Biochemist: This site on NlmOI, a Streptomyces protein, sets a polar, acidic loop beside hydrophobic and aromatic side chains. How does a nanobody satisfy both?

Structural biologist: We can compare variants, though every structure is computed and every binding change is a model's assessment of the interface, with nothing measured.

Biochemist: The target is: MKQLDFLLGEFNLSYTNLTTEVVTTGQATSVGKVIADGRFYEITQYIPVPGITAVWLIGWSDVDKRFVSFYYDDWGHHGTFTSPGWQDGQFRITGESAVFGLTHRFVDAYETEADGTVVKKGYVHVGDDLVPGDVVRFQRA

The starting nanobody, numbered sequentially, is: QVQLQESGGGLVQPGGSLRLSCAASGTTYGIFSMGWYRQAPGKERELVASIDGYGITYYAESVEGRFTISRDNVKNTLYLQMNSLKPEDTAMYYCRDRLSGSWGQGTQVTVSS

Predicted complex (target, then binder):
Amino acid sequence: MKQLDFLLGEFNLSYTNLTTEVVTTGQATSVGKVIADGRFYEITQYIPVPGITAVWLIGWSDVDKRFVSFYYDDWGHHGTFTSPGWQDGQFRITGESAVFGLTHRFVDAYETEADGTVVKKGYVHVGDDLVPGDVVRFQRA
Amino acid sequence: QVQLQESGGGLVQPGGSLRLSCAASGTTYGIFSMGWYRQAPGKERELVASIDGYGITYYAESVEGRFTISRDNVKNTLYLQMNSLKPEDTAMYYCRDRLSGSWGQGTQVTVSS
Repeated sequence: MKQLDFLLGEFNLSYTNLTTEVVTTGQATSVGKVIADGRFYEITQYIPVPGITAVWLIGWSDVDKRFVSFYYDDWGHHGTFTSPGWQDGQFRITGESAVFGLTHRFVDAYETEADGTVVKKGYVHVGDDLVPGDVVRFQRA
Repeated sequence: QVQLQESGGGLVQPGGSLRLSCAASGTTYGIFSMGWYRQAPGKERELVASIDGYGITYYAESVEGRFTISRDNVKNTLYLQMNSLKPEDTAMYYCRDRLSGSWGQGTQVTVSS
């Protein structure tokens, strides 16, 4: 469970969206807290353009010997994800989400920098290819 | 793997309207943007309009206020409503899927009196 502490607290997010015809950037926020008697971390993110609130629940499964995660937002998207935890300097979380009318397979790769800055690189599976989707920097508020 | 087929082009008088359609097959849209490009004779292909997964749109200055891009996720179809057409809008119009980099074969729009 302490493997998730890098997401705990309040962050200002700066993101680069690579999914658009012209690369775009923006700002968001993230608030991470412990819930369910320490069994889960709840990460709530707000993206003011276009105005979406998203929630990630992440916890360890003793049955599956891995982290399990659930995603939902106020635009009606949802997903399920898993991670083996930190390996080789990355916390990689992978799974499927029903977003924007389709089911997509995603990879999010988190890394931490020495000053506590968290960087997430997001990818989408397209057939056999792994296509970059975004880069998000979490800076503690 | 994504195939795109444009339709709806044609000959129209200045001030007229056309609605272009781009039917897509395979995995498209979703989180990645789609867009309309055009290429006039002797010119480079240029981005006309795009729409991303959130529905956020971009328009070239030359068409802003006259063209409207939209998409229908159920039909997997991208649209371009073109109003107040001008002779300089004459071009081959192409649909593009950002995710795959695929292009359609194009549909001709000709604006002349």

The binder's Gly35, in CDR1, only grazes target Glu21. Is p.Gly35Ala predicted to bind more strongly or weakly?

Structural biologist: More strongly, and it becomes the current lead. Ala35 rests against Glu21, so its methyl probably fills a small gap.

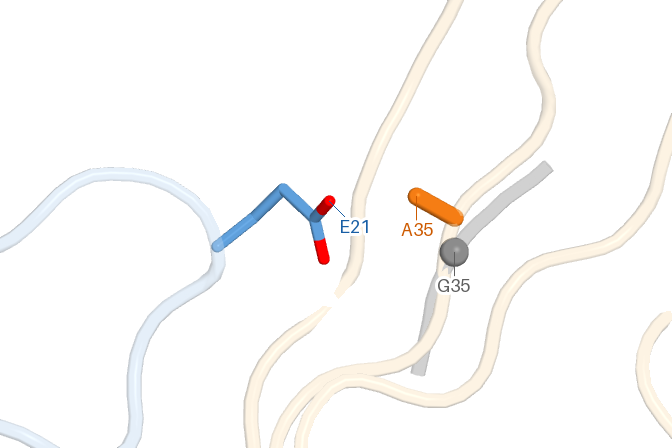
The p.Gly35Ala edit by target Glu21, with the old side chain gray, the new one orange and target residues blue. The close-ups each come from a single predicted structure, whose polar contacts are dashed; a bond that most other predictions lack is treated as absent in the text.

Biochemist: Binder Tyr29 touches target His104 and Val126, while Ser50 in CDR2 meets Glu21. How would you classify the predicted affinity effect of p.Tyr29Trp with p.Ser50Val?

Structural biologist: Strongly affinity-reducing. No reliable complex emerges, and either the larger ring or the branched valine could be responsible.

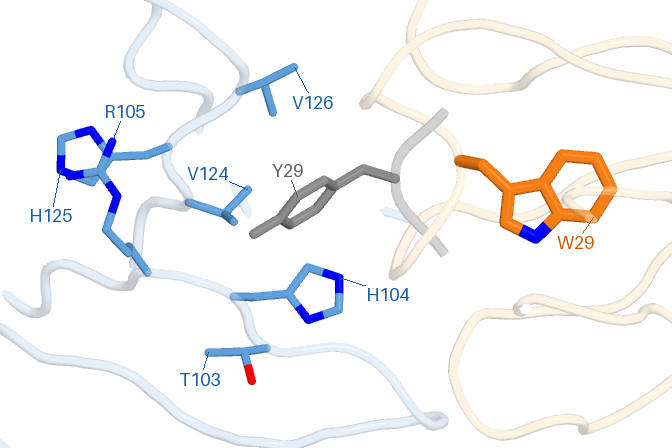
The p.Tyr29Trp edit near target His104, Val124 and Val126.

Biochemist: Binder Phe32 lies against target Thr19 and Val131. With p.Phe32Leu, is the modelled complex more or less stable?

Structural biologist: Much less stable, with no dependable placement. Leucine is still hydrophobic, so the ring's size and flat shape probably matter.

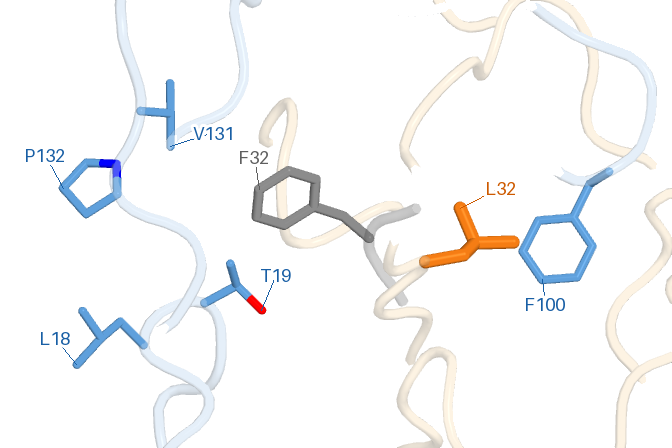
The p.Phe32Leu edit near target Thr19 and Val131.

Biochemist: Binder Ser33 pairs backbones with target Thr19, touches Thr20 and hydrogen-bonds to Glu21's backbone and side chain. Is p.Ser33Gly expected to bind more or less avidly?

Structural biologist: Less avidly. Glycine merely brushes Thr19 and Thr20, and binder Ile31 loses its hydrogen bond to Thr19, although Asp52 gains one to target Asn17. The serine hydroxyl likely holds CDR1 in register.

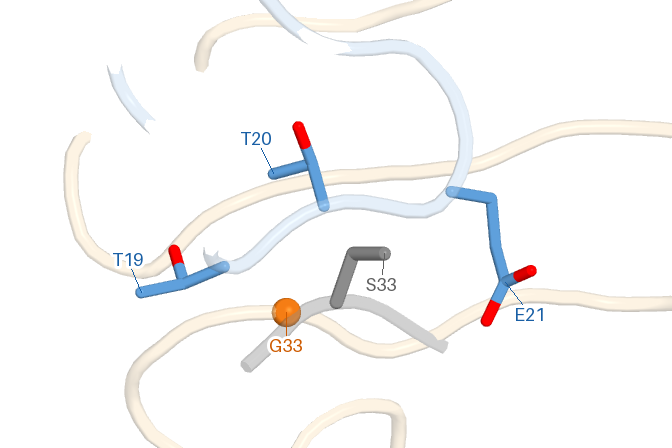
The p.Ser33Gly edit beside target Thr19, Thr20 and Glu21.

Biochemist: Those same two binder residues meet target Thr19 to Glu21 and Val131. Would you call p.Phe32Trp with p.Ser33Pro a stronger or weaker predicted binder?

Structural biologist: Far weaker, without a credible pose. Proline lacks a backbone NH and a hydroxyl, and tryptophan may be oversized, but their effects can't be separated.

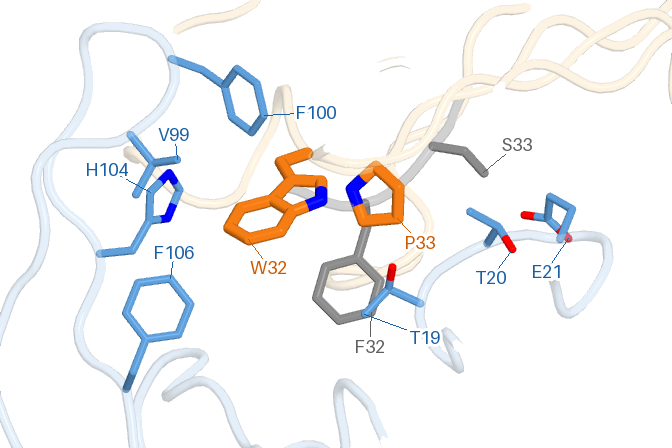
The p.Phe32Trp and p.Ser33Pro edits near target Thr19, Glu21 and Phe100.

Biochemist: Binder Ile31 hydrogen-bonds to target Thr19 through its backbone and contacts Phe100, His104, Phe106 and Val124; Ser50 touches Glu21. Categorise the expected affinity change for p.Ile31Leu with p.Ser50Phe.

Structural biologist: Sharply affinity-reducing, and the model cannot settle on a complex. Phenylalanine may crowd Glu21, or leucine's different branching may fit poorly.

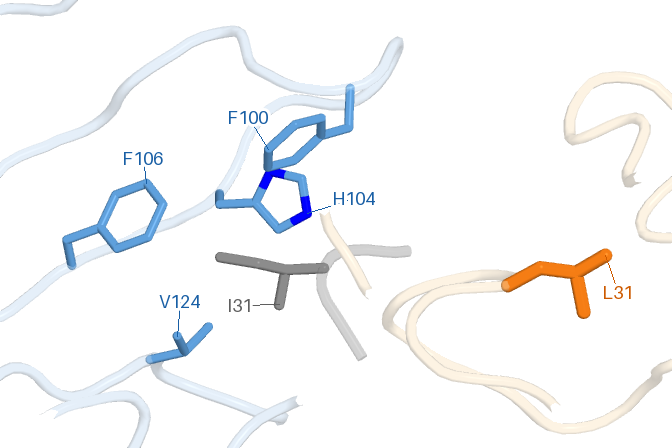
The p.Ile31Leu edit, laid onto the earlier pose, near target Phe100, His104, Phe106 and Val124.

Biochemist: Binder Ala35 rests against target Glu21. Is p.Ala35Leu predicted to be stronger or weaker than the current lead?

Structural biologist: Weaker. Leucine still touches Glu21, but that glutamate loses its hydrogen bonds with binder Ser33 and its contact with Leu47. The space seems to suit a methyl and little more.

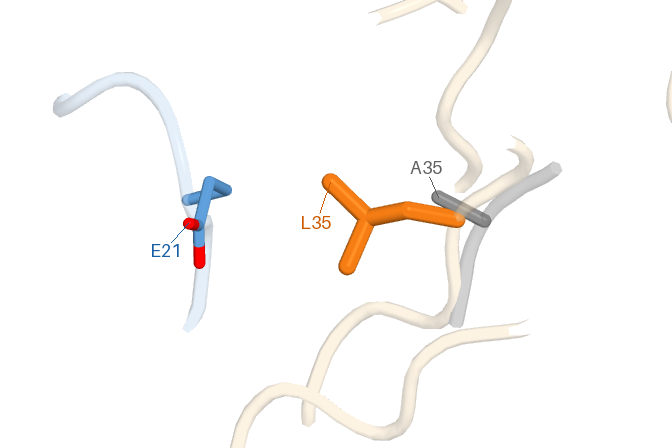
The p.Ala35Leu edit beside target Glu21.

Biochemist: Back to binder Phe32, against target Thr19 and Val131. How does the model classify p.Phe32Gln for affinity?

Structural biologist: Markedly affinity-reducing, with no trustworthy pose. A flexible polar amide probably cannot replace a ring's broad contact with valine.

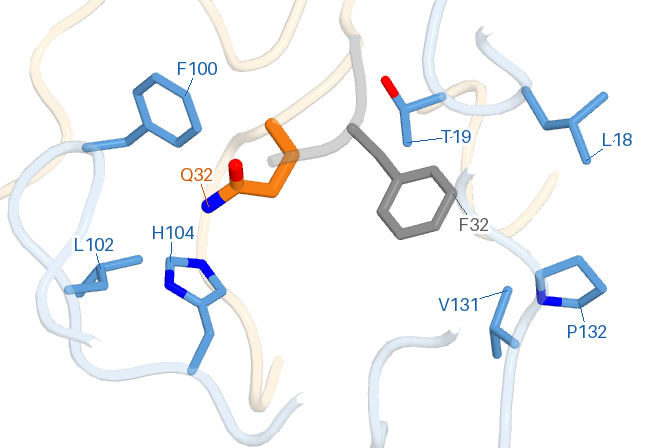
The p.Phe32Gln edit, laid onto the earlier pose, near target Thr19 and Val131.

Biochemist: In CDR3, binder Arg98 hydrogen-bonds to the backbone of target Leu18 and Thr20 and touches Glu21. Would p.Arg98Pro make the computed complex more or less stable?

Structural biologist: Less stable. Proline keeps the Glu21 contact but cannot donate those bonds. The nanobody shifts, gaining contacts with target Tyr15, Thr24 and His104 while its Ile31 and Ser33 lose their bonds to Thr19. Arginine probably helps align the binder along this loop.

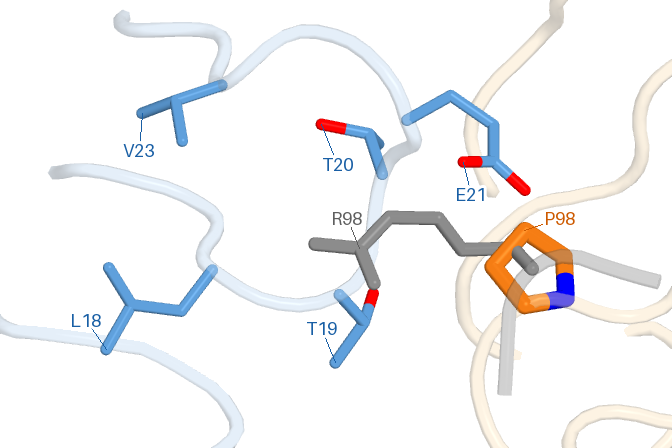
The p.Arg98Pro edit near target Leu18, Thr20 and Glu21.

Biochemist: Suppose p.Phe32Asp replaces the binder ring that meets target Thr19 and Val131. Is predicted binding more or less avid?

Structural biologist: Much less avid, and no convincing complex forms. Putting a short, charged group against a hydrophobic surface likely costs both contact area and hydration.

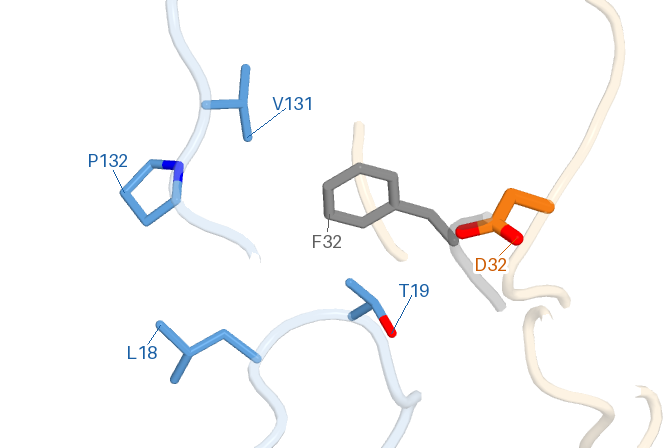
The p.Phe32Asp edit, laid onto the earlier pose, near target Thr19 and Val131.

Biochemist: Binder Ser33 hydrogen-bonds to target Thr19 and Glu21. Would you expect a stronger or weaker binder from p.Ser33Phe?

Structural biologist: The prediction is far weaker, with the placement unresolved. Phenylalanine removes the hydroxyl and probably overfills the space beside the target loop.

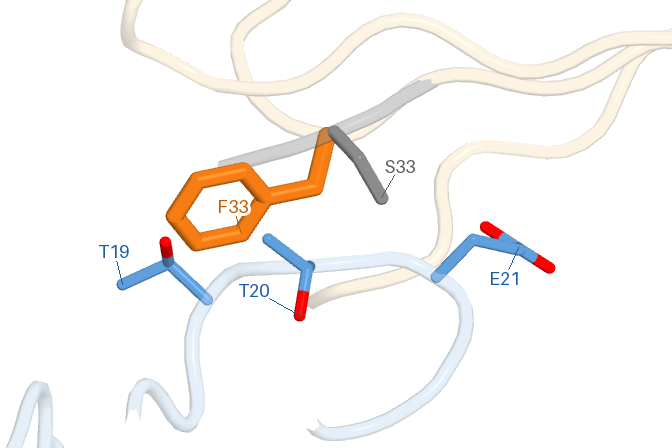
The p.Ser33Phe edit, laid onto the earlier pose, beside target Thr19, Thr20 and Glu21.

Biochemist: Binder Tyr54, in CDR2, contacts target Pro50, Ile52, Trp75 and Phe100, while Phe32 meets Thr19 and Val131. Categorise the predicted affinity effect of p.Phe32Leu with p.Tyr54Asp.

Structural biologist: Strongly affinity-reducing, again lacking a reliable pose. Leu32 does that alone, so we learn little about Asp54.

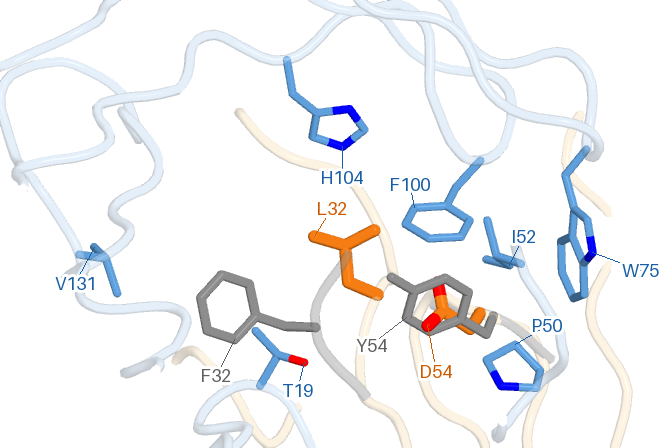
The p.Tyr54Asp and p.Phe32Leu edits, laid onto the earlier pose, near target Trp75, Phe100, Thr19 and Val131.

Biochemist: Binder Tyr54 covers that hydrophobic patch, and Arg98 bonds to the target loop's backbone. Is p.Tyr54Glu with p.Arg98Ser stronger or weaker in the predictions?

Structural biologist: Much weaker, with no secure binding mode. Glutamate brings charge to a greasy surface, and serine is probably too short for arginine's bonds. Either could contribute.

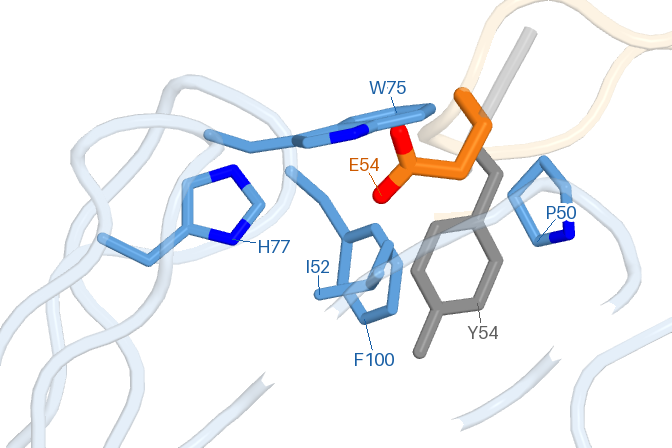
The p.Tyr54Glu edit near target Pro50, Ile52, Trp75 and Phe100.

Biochemist: Binder Phe32 touches target Thr19 and Val131, and Arg96 in CDR3 forms a salt bridge with Glu21. Classify the modelled affinity change for p.Phe32Tyr with p.Arg96Lys.

Structural biologist: Strongly affinity-enhancing, so this becomes the current lead, retaining Ala35. Tyr32 keeps the old contacts, adds Val124 and Pro132, and hydrogen-bonds to the backbone of Val131 and Pro132. Lys96 preserves the salt bridge. Binder Tyr54 also reaches target His77, and Leu99 reaches Val124, while Tyr29 and Asp52 lose contacts. A hydroxyl anchoring the ring is a plausible explanation, but the edits arrive together.

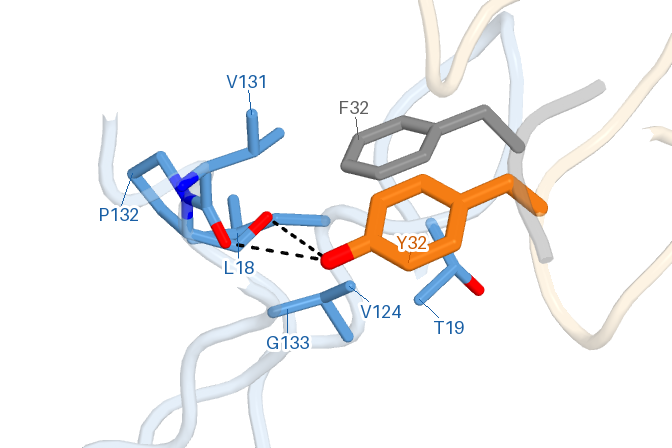
The p.Phe32Tyr edit near target Thr19, Val124, Val131 and Pro132.

Biochemist: Binder Tyr29 now only skims target Phe100, while Tyr32 bonds to Val131 and Pro132. With p.Tyr29Ser and p.Tyr32Thr, is the predicted complex more or less stable?

Structural biologist: Far less stable. Ser29 grazes target His104 and Val126, Thr32 retains only Thr19, and binder Ile31 and Tyr54 lose contacts too. Threonine's hydroxyl probably cannot reach where tyrosine's does, though Ser29 may share the blame.

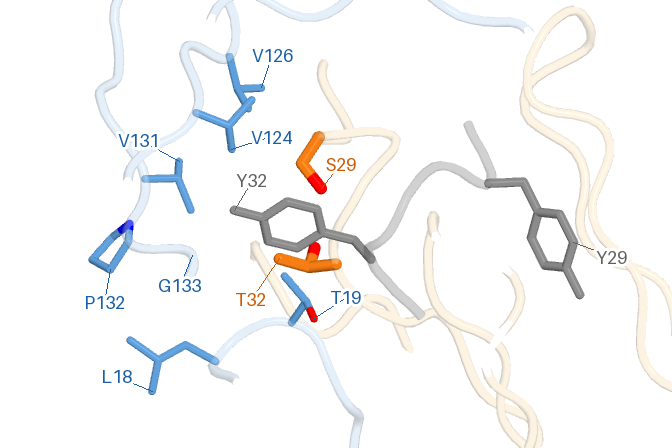
The p.Tyr32Thr and p.Tyr29Ser edits near target Thr19, Val126, Val131 and Pro132.

Biochemist: Binder Tyr32 makes those bonds to the target backbone, and Ala35 touches Glu21. Is p.Tyr32Phe with p.Ala35Gly expected to bind more or less avidly?

Structural biologist: Much less avidly. Phe32 still contacts target Thr19, Val124 and Val131, but the hydrogen bonds disappear. Gly35 has no lasting contact, and binder Ser33 loses its bond to Glu21's side chain. Lys96 remains, so it seems insufficient without the hydroxyl and methyl.

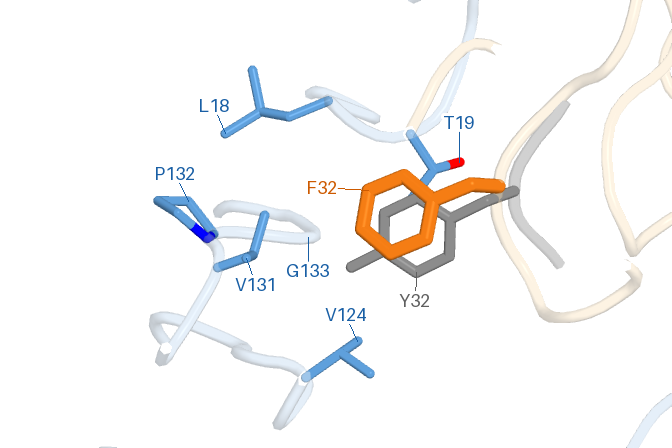
The p.Tyr32Phe edit near target Thr19, Val131 and Pro132.

Biochemist: Binder Ser33 bonds to target Thr19 and Glu21, whereas Ser100 in CDR3 has no consistent partner. Would you call p.Ser33Glu with p.Ser100Glu a stronger or weaker predicted binder?

Structural biologist: Far weaker, with no believable pose. Glu33 would put a larger, like-charged group beside target Glu21, a likely problem, although Glu100's share is unknown.

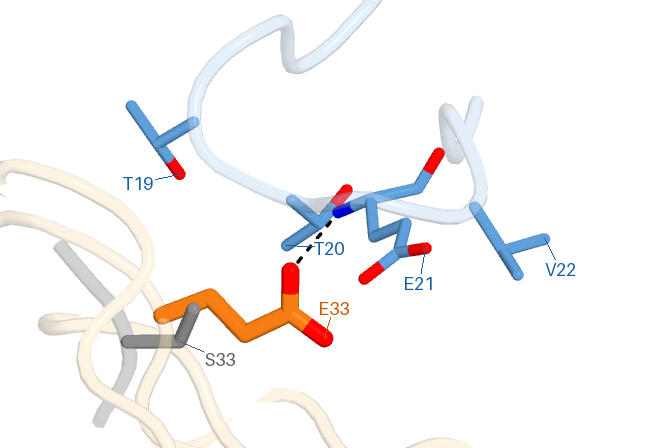
The p.Ser33Glu edit beside target Thr19, Thr20 and Glu21.

Biochemist: Binder Asp52 just brushes target Thr20, and Tyr54 contacts Pro50, Ile52, Trp75, His77 and Phe100. Categorise the computed affinity effect of p.Asp52Gln with p.Tyr54Leu.

Structural biologist: Heavily affinity-reducing, and the placement is uncertain. Leucine may cover that patch less well than a ring, but the longer Gln52 could also interfere.

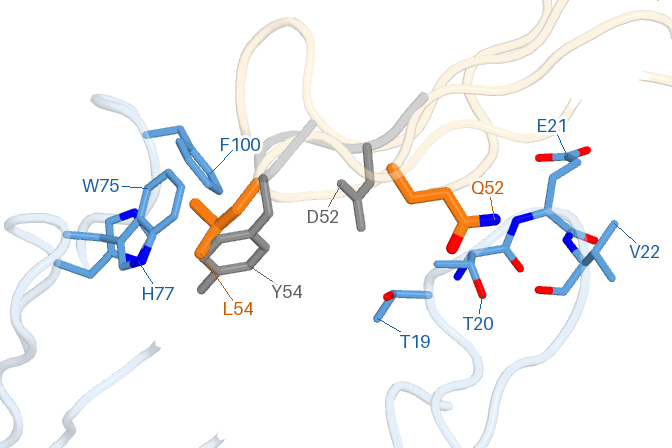
The p.Tyr54Leu and p.Asp52Gln edits, laid onto the earlier pose, near target Thr20, Trp75, His77 and Phe100.

Biochemist: Which design comes out best overall?

Structural biologist: The one carrying p.Phe32Tyr, p.Gly35Ala and p.Arg96Lys. It is predicted to bind far better than the start, with moderate confidence in its interface.

Its sequence is: QVQLQESGGGLVQPGGSLRLSCAASGTTYGIYSMAWYRQAPGKERELVASIDGYGITYYAESVEGRFTISRDNVKNTLYLQMNSLKPEDTAMYYCKDRLSGSWGQGTQVTVSS

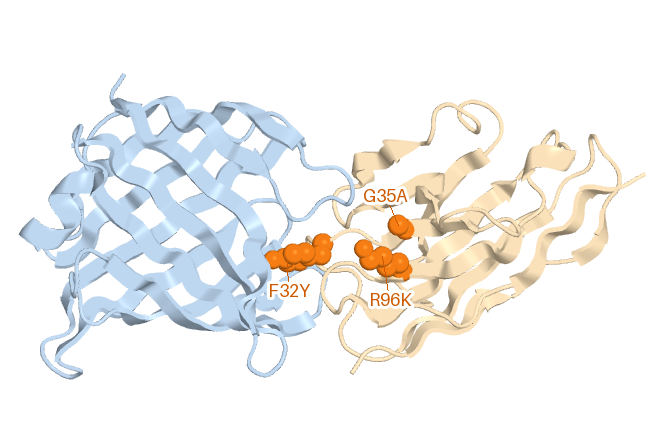
The final complex, with the target pale blue, the binder pale orange and side chains differing from the start as orange spheres.

Biochemist: So what does this target want?

Structural biologist: Along the target's Leu18 to Glu21 loop, the predictions favor hydrogen bonds from the binder's Ile31 backbone, a small Ser33 and a long Arg98. Around target Glu21 they favor alanine at binder position 35 and a positive charge at 96, with Tyr37, Leu47 and Ser50 completing the surroundings.

On the hydrophobic side, they favor tyrosine at binder position 32, whose ring meets target Val124 and Val131 while its hydroxyl reaches the backbone. Binder Leu99 covers the same valines, and Tyr54 covers the patch around target Trp75, though Tyr54 is only ever changed alongside another residue.

They disfavor non-aromatic residues at binder position 32, bulk or glycine at 33 and 35, proline at 98 and, more tentatively, acidic groups at 33 or 54.